Reading antibody substitutions against a histidine phosphatase family protein

The target is a histidine phosphatase family protein from Alphaproteobacteria, possibly just one domain of it. The site combines parts of several helices, a loop and the strands near the end of the chain, and the binder is an antibody Fv. The structures and binding outcomes here are all computational predictions, and none has been measured experimentally.

Target sequence: MRAKPGQHLSQDGVSLAQHIGRDLGPFDLVVTSELPRAIETAIAMGFAVDRYVADLGILPDMVLAALAWPNSLTAISKILDEDQNCLRFAQQQAELWRDIFDQLSDDQSALIITHGGIIELGALGFLPDSTPNNLGDAVGYCEGFRFTKQGEVFTCETLQVDENLRLIHN

Starting binder: VH: QVQLVQSGAEVKKPGASVKVSCKASGYTFTKYDLNWVRQAPGQGLEWIGVIAIKRLVLWLDQKFKDRVTITVDKSTSTAYMELSSLRSEDTAVYYCARNLSQNGGIAYWGQGTLVTVSS VL: EIVLTQSPATLSLSPGERATLSCRASESLLSDGDNYLNWFQQKPGQPPKLLIHAASTLASGVPSRFSGSGSGTDFTLTISSLEPEDFAVYFCQQYVKLPQTFGGGTKVEIK

Numbering runs sequentially along each chain. Binder residues are marked heavy or light, and all others belong to the target.

The starting design is the current lead, and the first candidate changes heavy Val57 to Glu in CDR-H2. Per the model, this probably impairs recognition severely. The valine rests against Phe126, Leu127 and Pro128, while the variant cannot be placed reliably. Burying a carboxylate among those nonpolar residues is plausibly costly.

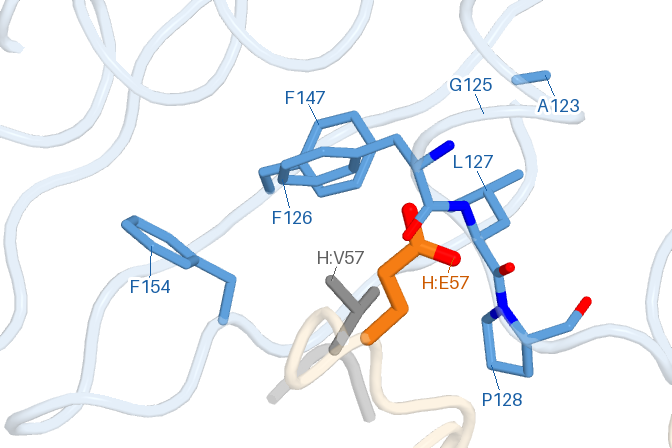
Heavy Val57 to Glu, laid onto the earlier pose near Phe126, Leu127 and Pro128, with the old side chain gray, the new one orange and target residues blue. The close-ups each come from a single predicted structure, whose polar contacts are dashed; the text goes by what most predictions agree on, which may be fewer bonds.

With light Leu98 to Ile in CDR-L3, the binder is predicted to hold the target about as firmly. Leucine touches Asn134 and hydrogen bonds to it through its own backbone. Isoleucine loses that bond but touches both Thr131 and Asn134, apparently an even trade. The current lead stays.

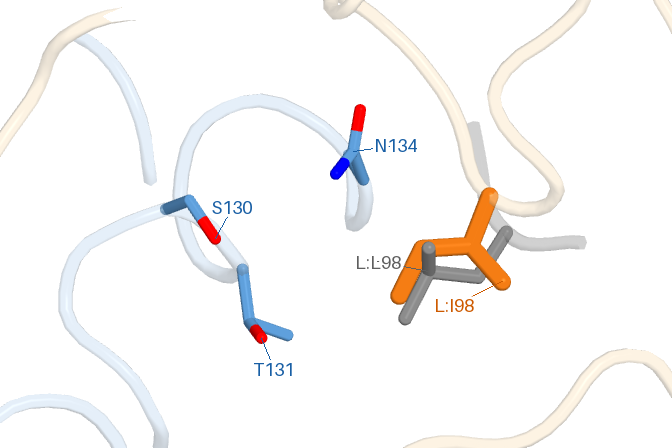
Light Leu98 to Ile beside Thr131 and Asn134.

From what the model says, heavy Val57 to Leu likely diminishes binding greatly. No dependable pose emerges to replace valine's fit against Phe126 through Pro128. Leucine is nonpolar too, so charge cannot be the whole story here. Both replacements are longer than valine and lack its beta branch, which suggests that shape matters.

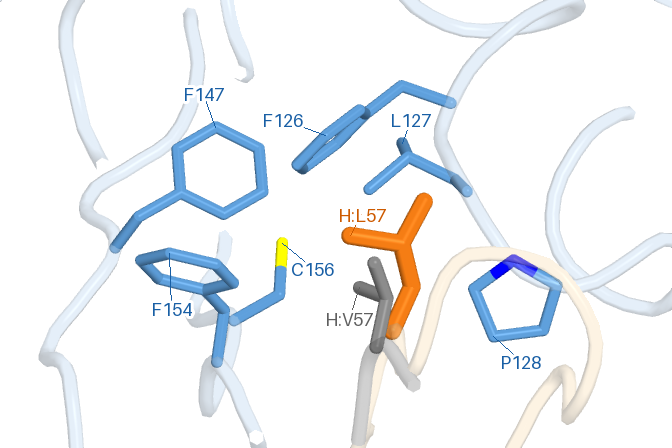
Heavy Val57 to Leu, laid onto the earlier pose near Phe126, Leu127 and Pro128.

For the candidate pairing heavy Val57 to Leu with light Asp32 to Tyr in CDR-L1, the predicted strength of binding shrinks sharply. The aspartate lies against Ala75, but the variant's pose is too uncertain to assign new contacts. Since heavy Leu57 does comparable harm alone, we learn only that the tyrosine does not rescue it.

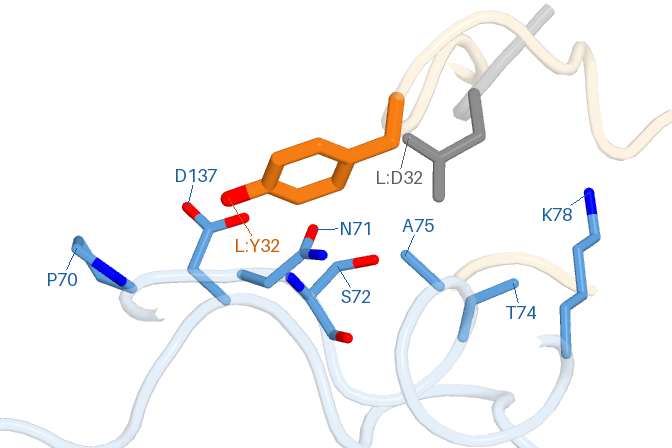
Light Asp32 to Tyr near Thr74, Ala75 and Lys78.

Per the model, light Tyr36 to Asp, also in CDR-L1, probably impairs recognition. The ring sits against Asn133, and a short, charged side chain presumably cannot supply the same surface. That remains an inference, since the variant has no trustworthy pose.

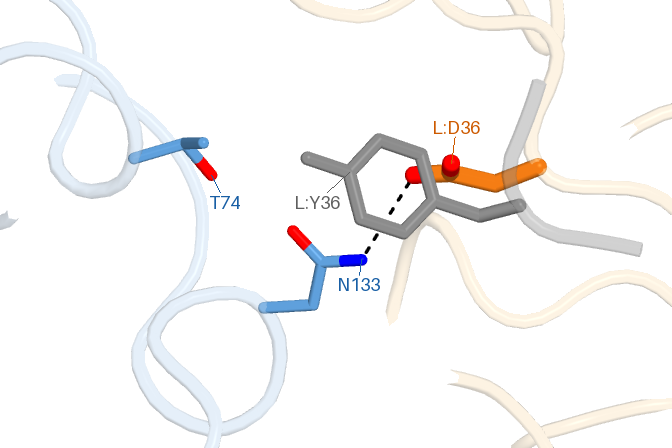
Light Tyr36 to Asp near Thr74 and Asn133.

With heavy Arg55 to Lys in CDR-H2 and heavy Gln102 to Lys in CDR-H3, the binder is expected to hold the target more firmly. The arginine contacts Gly125 and Phe126. Heavy Lys55 keeps the backbone bond to Arg98, but hydrogen bonds to the Leu127 backbone and forms a salt bridge with Asp129. Heavy Lys102 lies against Asp129 as the glutamine does and adds a salt bridge to Asp81. Pairing with these acids is a reasonable explanation, though neither substitution can take the credit alone. Both enter the current lead.

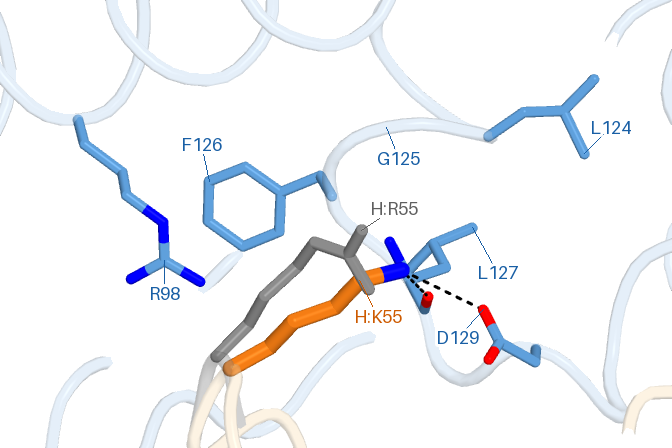
Heavy Arg55 to Lys among Arg98, Gly125, Phe126, Leu127 and Asp129.

From what the model says, heavy Asp33 to Phe in CDR-H1 plus heavy Leu58 to Ile in CDR-H2 likely diminishes binding a great deal. The aspartate hydrogen bonds to Ser130 and the loop backbone, which a phenyl ring cannot do. The leucine touches Val153 while its backbone pairs with Phe154 and Cys156. With no convincing pose for the variant, either substitution could be responsible.

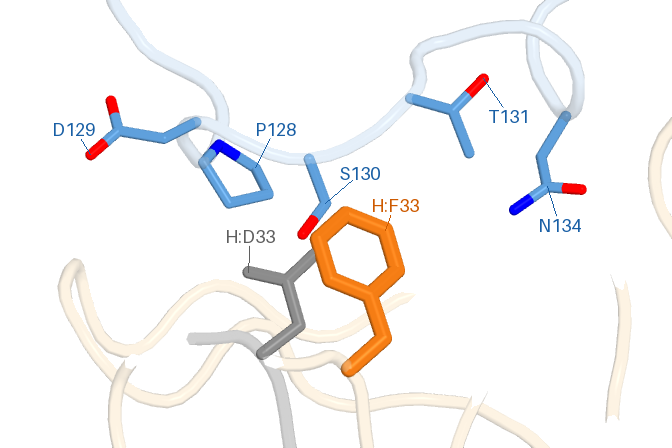
Heavy Asp33 to Phe near Pro128, Asp129 and Ser130.

For the candidate with heavy Trp59 to Phe in CDR-H2 and light Tyr36 to Pro, computed binding strength shrinks. The phenylalanine keeps tryptophan's contacts with Cys156 through Thr158 and picks up Thr131, but gives up Leu127 and Leu135. The proline loses the contact tyrosine now makes with Thr74 and finds no lasting substitute. Both reduce aromatic surface, and either might account for the decline.

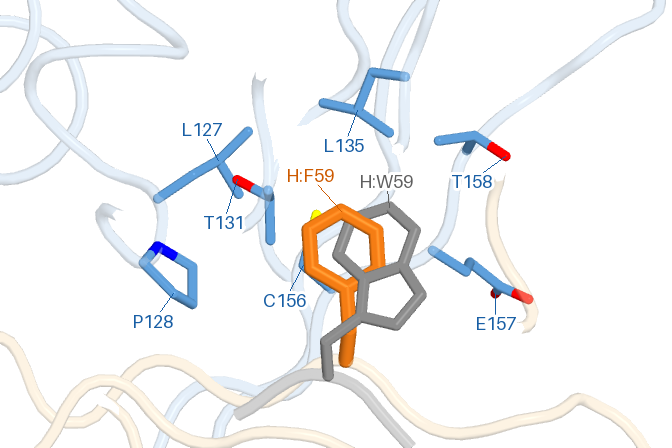
Heavy Trp59 to Phe near Leu127, Leu135 and Cys156 through Thr158.

Per the model, heavy Lys55 to Leu together with heavy Trp59 to Glu probably impairs recognition. The leucine settles against Ala94, Arg98 and Phe126 but cannot bridge to Asp129. The glutamate touches only Pro128, abandoning tryptophan's broad footprint. Heavy Asp33 also loses its bonds to Ser130, and heavy Leu58 its bond to Cys156. A new salt bridge from heavy Lys54 to Glu95 apparently does not cover these losses.

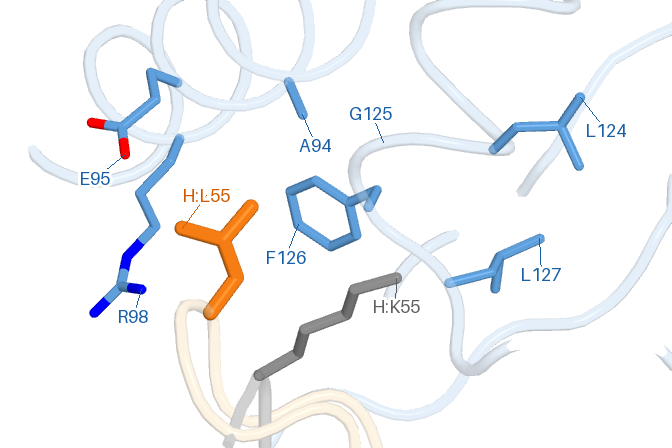
Heavy Lys55 to Leu near Ala94, Arg98 and Phe126.

With heavy Asn103 to Arg in CDR-H3, the modeled binder holds the target more firmly. The asparagine only grazes the surface. Arginine reaches far enough to form a salt bridge with Asp81, hydrogen bond to Ser77 and lie against Lys78 and Pro132. As this is a lone substitution, the gain belongs to it, probably through that combination of length and charge. It joins the current lead.

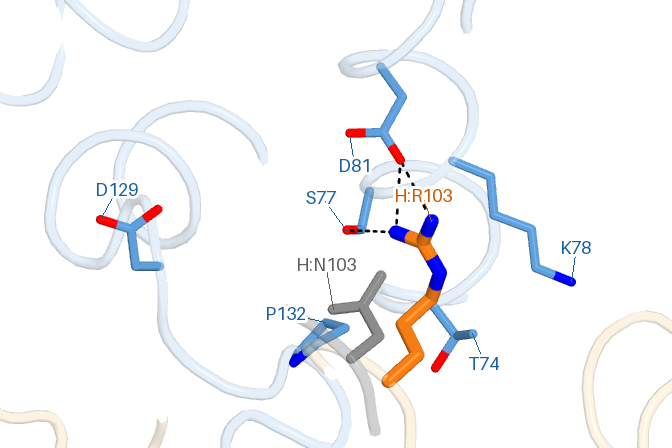
Heavy Asn103 to Arg among Ser77, Lys78, Asp81 and Pro132.

From what the model says, light Tyr36 to Ala likely diminishes binding. Tyrosine leans on Thr74, whereas alanine makes no persistent contact, and extra hydrogen bonds from heavy Lys55 and heavy Arg103 do not compensate. Aspartate and alanine each fare worse here, pointing to a need for the ring's reach.

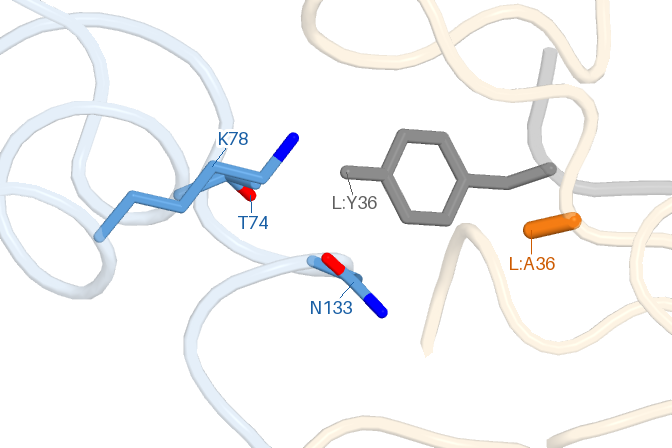
Light Tyr36 to Ala near Thr74 and Asn133.

For the candidate combining heavy Asp33 to Asn and heavy Leu58 to Val, predicted binding strength shrinks steeply. In the current lead the aspartate hydrogen bonds to Thr131 and Asn134, while the asparagine merely touches Ser130 and Thr131. The valine preserves leucine's Val153 contact and backbone pairing, although neighboring heavy Val57 loses Phe126. I suspect the missing hydrogen bonds, but a beta-branched residue at heavy position 58 accompanies both replacements of the aspartate and could share the blame.

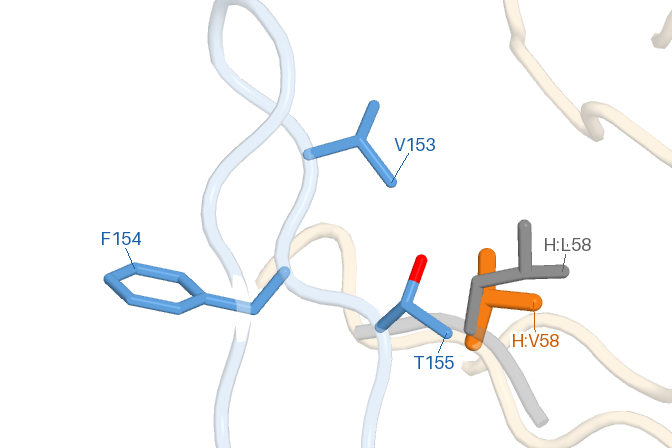
Heavy Leu58 to Val along Val153, Phe154 and Thr155.

Per the model, heavy Lys102 to Gln with light Val96 to Asn in CDR-L3 probably impairs recognition. Reverting to glutamine removes the Asp81 salt bridge and a backbone bond to Thr131, and heavy Arg103 loses its hydrogen bond to Ser77. The asparagine gains a backbone bond with Asn134 where valine only brushes Asn133. The result fits a useful role for the lysine without isolating it.

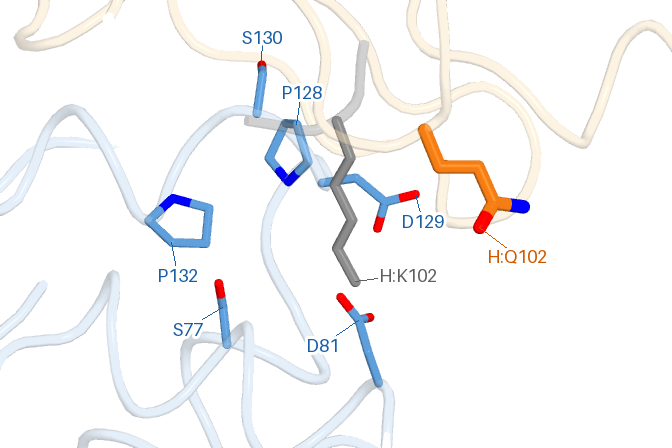
Heavy Lys102 to Gln near Ser77, Asp81, Asp129 and Ser130.

With light Leu98 to Lys, the binder is expected to hold the target about as firmly. Leucine simply touches Asn134, while lysine hydrogen bonds to the Ser130 and Thr131 backbone and, through its own backbone, to Asn134. The contacts do not explain why this brings no gain, though such bonds may only replace ones to water. The current lead keeps its leucine.

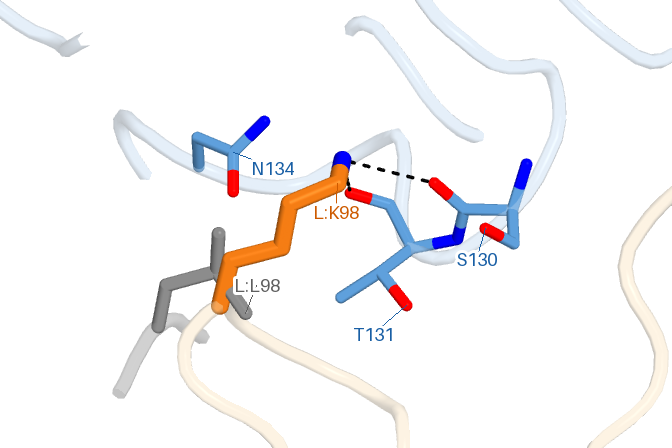
Light Leu98 to Lys beside Ser130, Thr131 and Asn134.

From what the model says, heavy Ala52 to Ser with heavy Leu58 to Ala, both in CDR-H2, likely enhances binding. The serine touches Pro128 where alanine touches Ser130. Heavy Ala58 gives up Val153 but retains the backbone pairing with Phe154 and Cys156. Meanwhile heavy Val57 gains Phe154, heavy Lys55 bonds to the Leu124 backbone, and the heavy Arg103 backbone bonds to Asn133. The loop may seat better, though the two contributions cannot be separated. Both are kept.

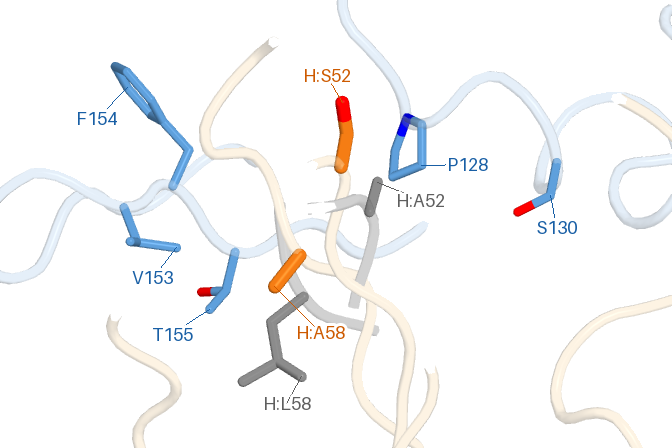
Heavy Ala52 to Ser and heavy Leu58 to Ala near Pro128, Ser130, Val153 and Phe154.

That candidate is the best overall, with a confidently modeled interface and far better predicted binding than the start. It carries Ser52, Lys55, Ala58, Lys102 and Arg103 in the heavy chain, and the light chain is unchanged.

Final binder: VH: QVQLVQSGAEVKKPGASVKVSCKASGYTFTKYDLNWVRQAPGQGLEWIGVISIKKLVAWLDQKFKDRVTITVDKSTSTAYMELSSLRSEDTAVYYCARNLSKRGGIAYWGQGTLVTVSS VL: EIVLTQSPATLSLSPGERATLSCRASESLLSDGDNYLNWFQQKPGQPPKLLIHAASTLASGVPSRFSGSGSGTDFTLTISSLEPEDFAVYFCQQYVKLPQTFGGGTKVEIK

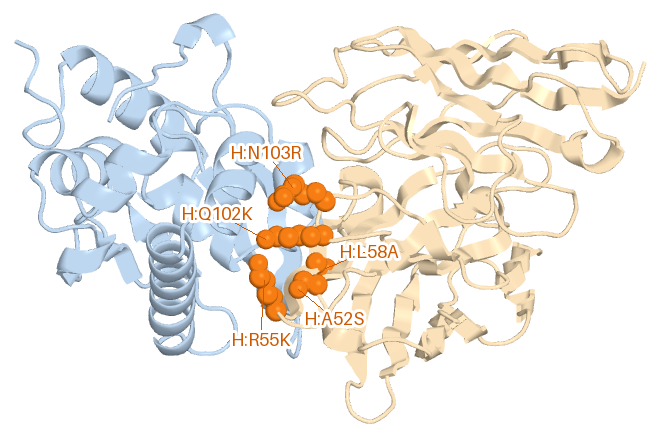
The final complex, with the target pale blue, the binder pale orange and side chains that differ from the start as orange spheres.

For this target, the predictions favor a CDR-H2 whose backbone pairs with Phe154 and Cys156 through heavy positions 56 and 58, where alanine suffices at 58. They favor compact heavy Val57 against Phe126 through Pro128 and, on evidence from paired substitutions, broad heavy Trp59 beside it and heavy Asp33 bonding to the loop around Ser130. Long, positive side chains suit the target's acids, most clearly heavy Arg103 at Asp81, supported by heavy Lys102 there and heavy Lys55 at Asp129. Light Tyr36 should keep its ring against Thr74 and Asn133, while light position 98 accepts leucine, isoleucine or lysine. The modeled results argue against lengthening heavy Val57, shrinking light Tyr36 and, less certainly, replacing heavy Asp33 or heavy Trp59 or putting a beta-branched residue at heavy position 58.